Designing a nanobody against a UPF0033 domain protein

Our target is a UPF0033 domain-containing protein from Alphaproteobacteria. The site combines a helix, a strand and nearby loops.

Target sequence: MTARHRHFLDATGLVCPLPVLRARKVLQHMPEGAMLCITVTDDKAPRDFEDFCRDGGHKLESVTPVMDGIEIVILCGPKPPEEKEIAR

Starting nanobody: QVQLVESGGGSVQAGGSLRLSCAASGNISSLNAMGWFRQGPGKEREGVASILLKIDWTYYTDSVKGRFTISQDNAKNTIYLQMNSLKPEDTAMYFCAGMVRYGVPINTPSGYNYWGRGTQVTVSS

Each chain is numbered sequentially, without an antibody numbering scheme. The target's helix contributes P46, R47 and E50, its strands K59 through P65 and I70, and its loops D43, V66 and M67. Every structure and binding outcome here is computed, not measured. Each design makes changes to the incumbent, the best nanobody so far, and is compared with it.

1. We begin with S110G, at a CDR3 serine that has no lasting contact with the target. Affinity is expected to stay about the same, and the starting design remains the incumbent. Glycine makes no steady contact either, so the position probably contributes little.

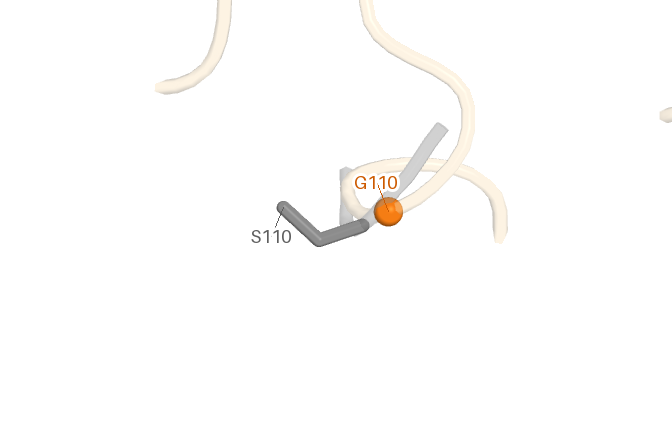
S110G, with no target residue near enough to draw; close-ups show old side chains in gray, new ones in orange and target residues in blue. In every panel, a dashed line is a polar contact in that particular model; the text follows the consensus of the predictions, so the two can differ.

2. Next comes L52N in CDR2, where leucine rests against target P65 and I70. The design underperforms badly in silico, and we discard it. It has no reliable docked arrangement. Those two nonpolar partners probably need leucine's hydrocarbon surface, which a polar amide cannot supply.

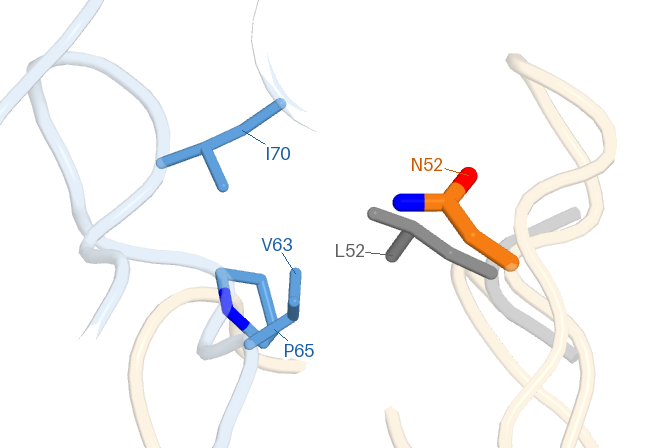
L52N, overlaid on the incumbent's pose, with target V63, P65 and I70.

3. Now take Y102H and P105K in CDR3. The tyrosine covers target P65, V66 and M67, and the proline meets target S62. Together they are expected to reduce affinity sharply, so the incumbent stays. The binding mode becomes uncertain, perhaps through lost tyrosine packing, a looser loop, or both.

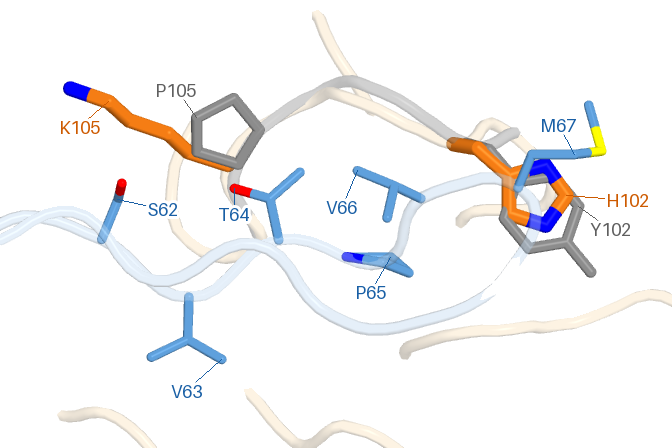
Y102H and P105K, with target S62 through M67.

4. This design pairs L52R with I106F. The leucine touches target P65 and I70; the CDR3 isoleucine touches target P65 and hydrogen-bonds, backbone to backbone, with target V63. In silico, it underperforms by a wide margin and is dropped. No dependable complex emerges. Either larger side chain could crowd the proline.

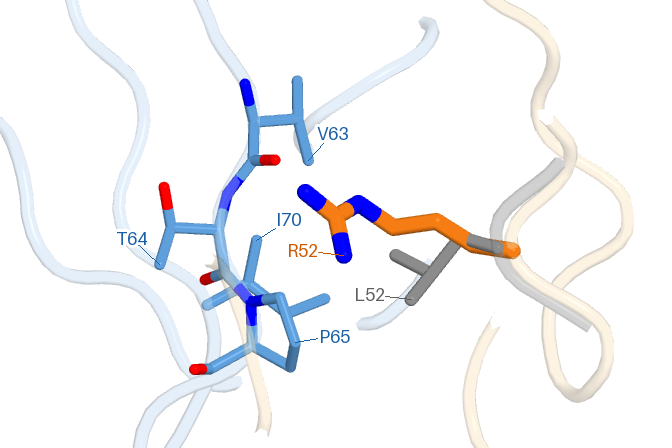
L52R, overlaid on the incumbent's pose, with target V63 through P65 and I70.

5. Consider Y102H with G103T. The tyrosine lies over target P65 through M67, while the glycine shares a backbone hydrogen bond with target P65. We expect a large reduction in affinity and keep the incumbent. The nanobody cannot be placed with confidence. Branched threonine may disfavor the backbone shape glycine allows, although the histidine could be responsible.

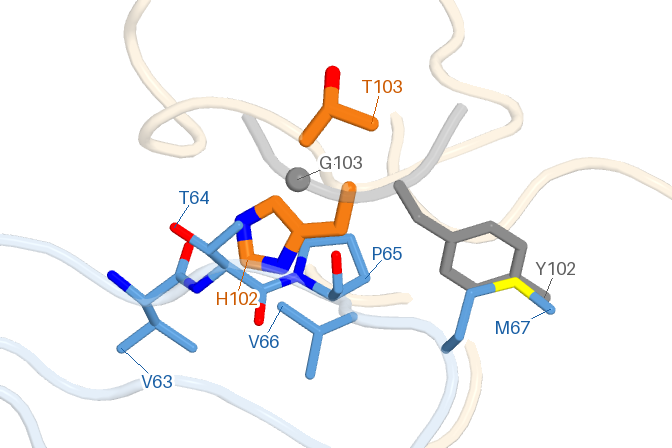
Y102H and G103T, overlaid on the incumbent's pose, with target V63 through M67.

6. In CDR2, W57F replaces a tryptophan that contacts target P46, L60 and V63 and hydrogen-bonds to target E50. This is expected to enhance affinity greatly, and it becomes the incumbent. Phenylalanine gives up the hydrogen bond and L60, but packs against target P46, R47, E50 and V63. The smaller ring apparently fits the helix better.

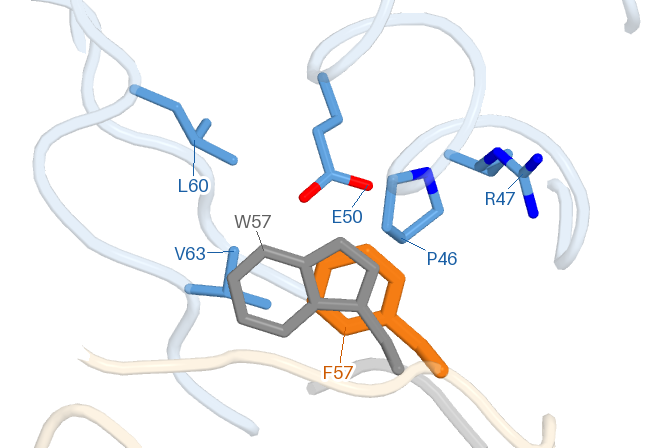
W57F, with target P46, R47, E50, L60 and V63.

7. Then we combine I28T and F57Y. The CDR1 isoleucine has no stable partner; the phenylalanine has the four just described. The design performs about equally in silico, so F57 and I28 stay. Threonine also makes no steady contact, and tyrosine keeps all four, suggesting that its hydroxyl adds little.

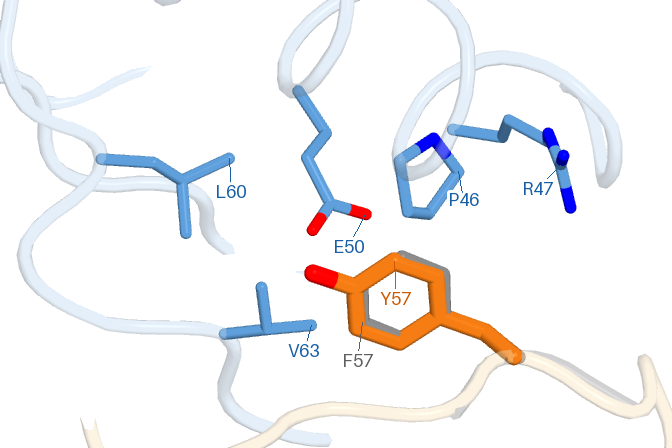
F57Y, with target P46, R47, E50, L60 and V63.

8. Here are N32L and Y102K. The CDR1 asparagine touches target P65, and the tyrosine spans target P65 through M67. This pair outperforms the incumbent in silico, and both changes go forward. The partners are unchanged. Leucine may suit the proline better than an amide does, and lysine's hydrocarbon stem may stand in for the ring, but we cannot divide the credit.

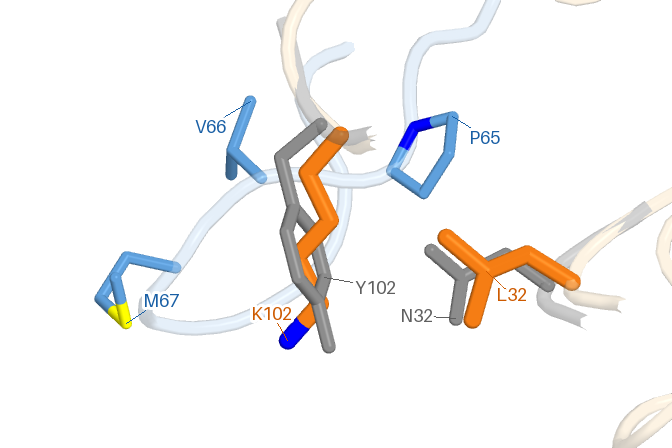
N32L and Y102K, with target P65, V66 and M67.

9. P105R alone replaces the proline lying against target S62. It is expected to reduce affinity severely and is set aside. Arginine still reaches that serine, but brings its positive charge near target R6. Repulsion is a plausible cause, as is losing proline's restraint on the loop.

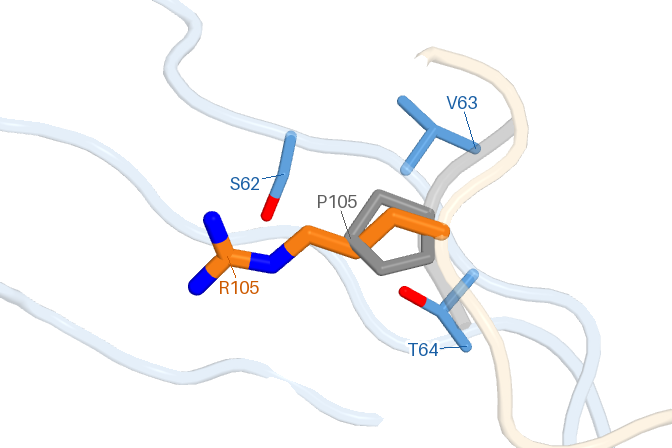
P105R, with target S62, V63 and T64.

10. Our next pair is L52F and P105S, at residues touching target P65 and S62, respectively. The result underperforms heavily in silico, leaving the incumbent in place. Its docking is unresolved. Phenylalanine may be nonpolar yet wrongly shaped for this spot, or serine may leave CDR3 too flexible.

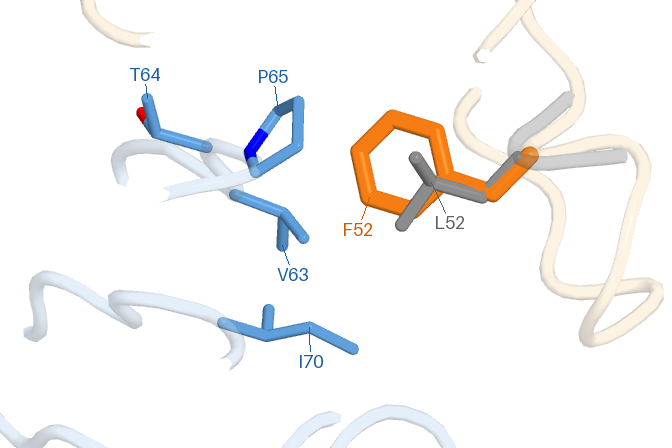
L52F, overlaid on the incumbent's pose, with target V63 through P65 and I70.

11. Two CDR2 changes follow, F57P and Y59L. The phenylalanine contacts target P46, R47 and V63; the tyrosine packs against target L60 and hydrogen-bonds to the backbone of target L60 and E61. Affinity is expected to fall steeply, and neither is kept. Proline retains only target P46. Leucine touches target L60, S62 and V63, but those hydrogen bonds vanish, as does nanobody M99's contact with target P65. New contacts, including a hydrogen bond from nanobody T58 to target E50, apparently cannot replace the two rings.

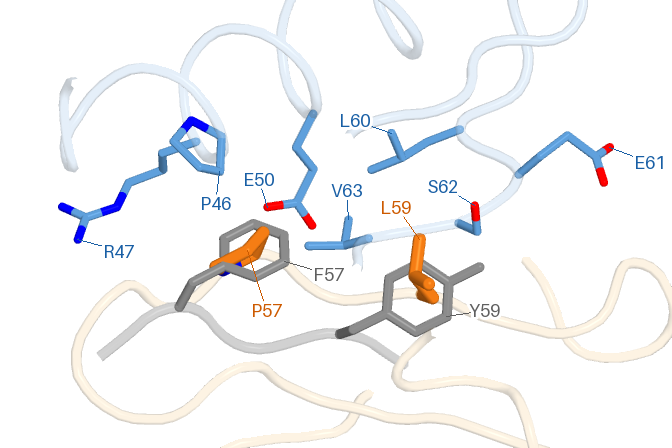
F57P and Y59L, with target P46, R47, E50 and L60 through V63.

12. R101N alters a CDR3 arginine without a persistent target contact. In silico the design is roughly level with the incumbent, which stays. Asparagine finds no regular partner either, so this charge seems dispensable.

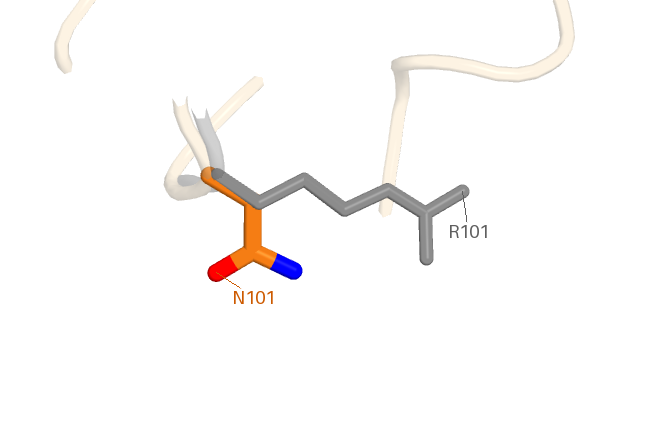
R101N, with no target residue near enough to draw.

13. Now we introduce L32K and I55K. The leucine sits on target P65, and the CDR2 isoleucine on target D43 and P46. The design underperforms drastically in silico and is discarded. K32 still touches target P65. K55 trades target P46 for I70 and forms a salt bridge with target D43, while nanobody D56 forms another with target R47. However, nanobody L52 loses target P65, and nanobody Y59 loses its bond to target E61. The salt bridges seem poor compensation for the disturbed fit.

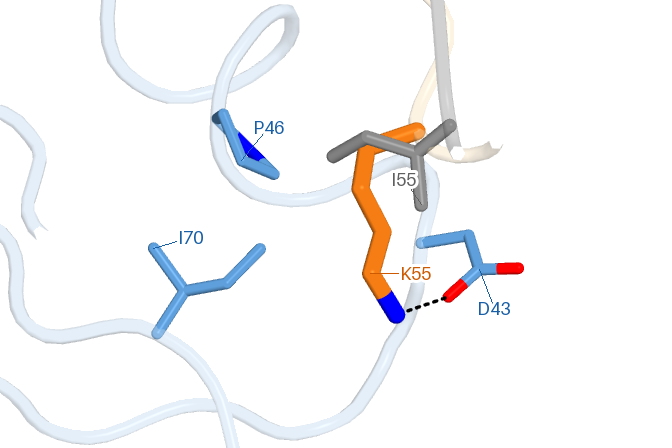
I55K, with target D43, P46 and I70.

14. Take T58A with N107S. The CDR2 threonine grazes target R47 and E50, and the CDR3 asparagine brushes target E61 and S62. The combination is expected to enhance affinity and becomes the incumbent. Alanine only skims target E50, serine has no steady contact, and nanobody Y59 gains packing against target E61. Trimming these marginal side chains may let their neighbors settle closer, though neither change is tested alone.

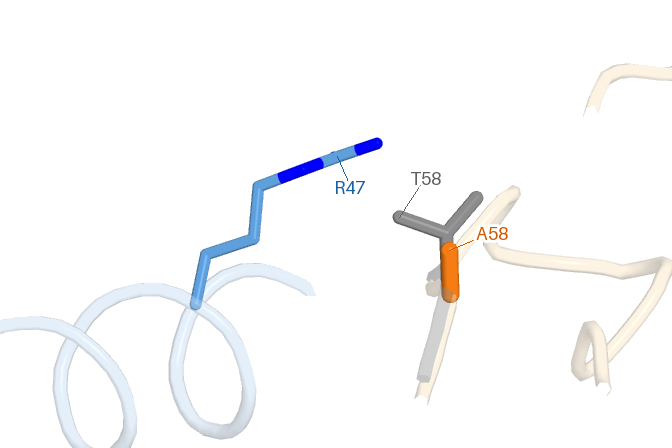
T58A, with target R47.

15. L32R and Y59S replace the leucine on target P65 and the tyrosine that packs and hydrogen-bonds with target L60 and E61. This design underperforms in silico, so the incumbent holds. Arginine still meets target P65, but serine has no lasting contact, and nanobody I106 loses target P65. Serine is probably too short to do tyrosine's job; arginine may share the blame.

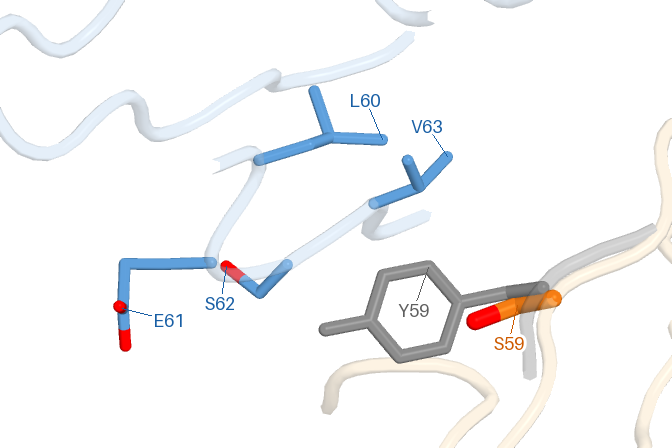
Y59S, with target L60 through V63.

16. We turn to D56I and P105L. The CDR2 aspartate hydrogen-bonds through its backbone to target R47, and the proline contacts target S62. A major reduction in affinity is expected, and both are rejected. No trustworthy binding mode is found. Losing proline's rigidity could again matter, as could removing a negative charge beside the target's arginine.

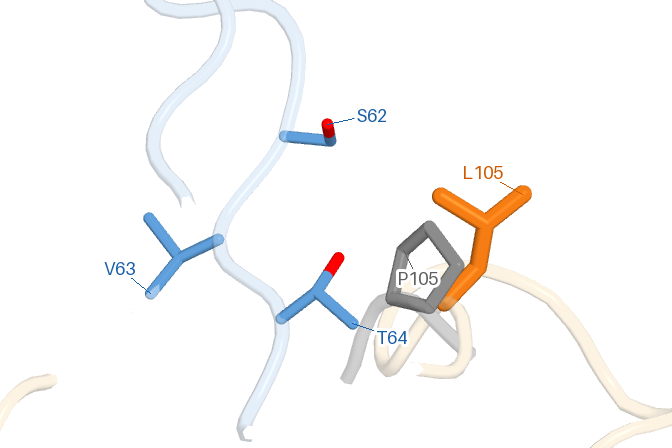
P105L, overlaid on the incumbent's pose, with target S62, V63 and T64.

The best overall is design 14, carrying N32L, W57F, T58A, Y102K and N107S. It far outperforms the start in silico, with a confidently predicted interface.

Final nanobody: QVQLVESGGGSVQAGGSLRLSCAASGNISSLLAMGWFRQGPGKEREGVASILLKIDFAYYTDSVKGRFTISQDNAKNTIYLQMNSLKPEDTAMYFCAGMVRKGVPISTPSGYNYWGRGTQVTVSS

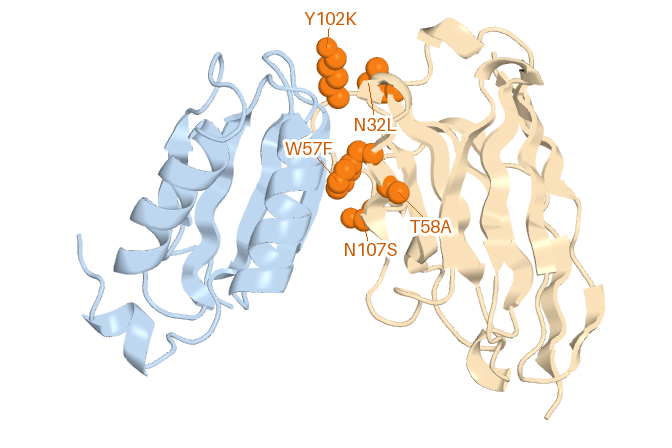
The final complex, with the target pale blue, the nanobody pale orange and side chains that differ from the start as orange spheres.

So what does this target want? The predictions favor close, mostly nonpolar packing around target P65, supplied by nanobody L32, L52, I106 and the stem of K102. Nanobody G103 and I106 add backbone hydrogen bonds along the target's strand, and P105 probably holds that loop in shape. At the helix, the predictions favor I55, D56 and a single aromatic ring at nanobody position 57, either phenylalanine or tyrosine. Beside them, nanobody Y59 reaches the target's backbone at L60 and E61, and small residues suit nanobody positions 58 and 107, at least together.

The predictions argue against replacing nanobody L52 or P105, placing positive charge near target R6, or trading snug packing for salt bridges. Much of this evidence comes from paired changes; the clearest individual lessons are leucine over asparagine at 52, phenylalanine over tryptophan at 57, and proline over arginine at 105.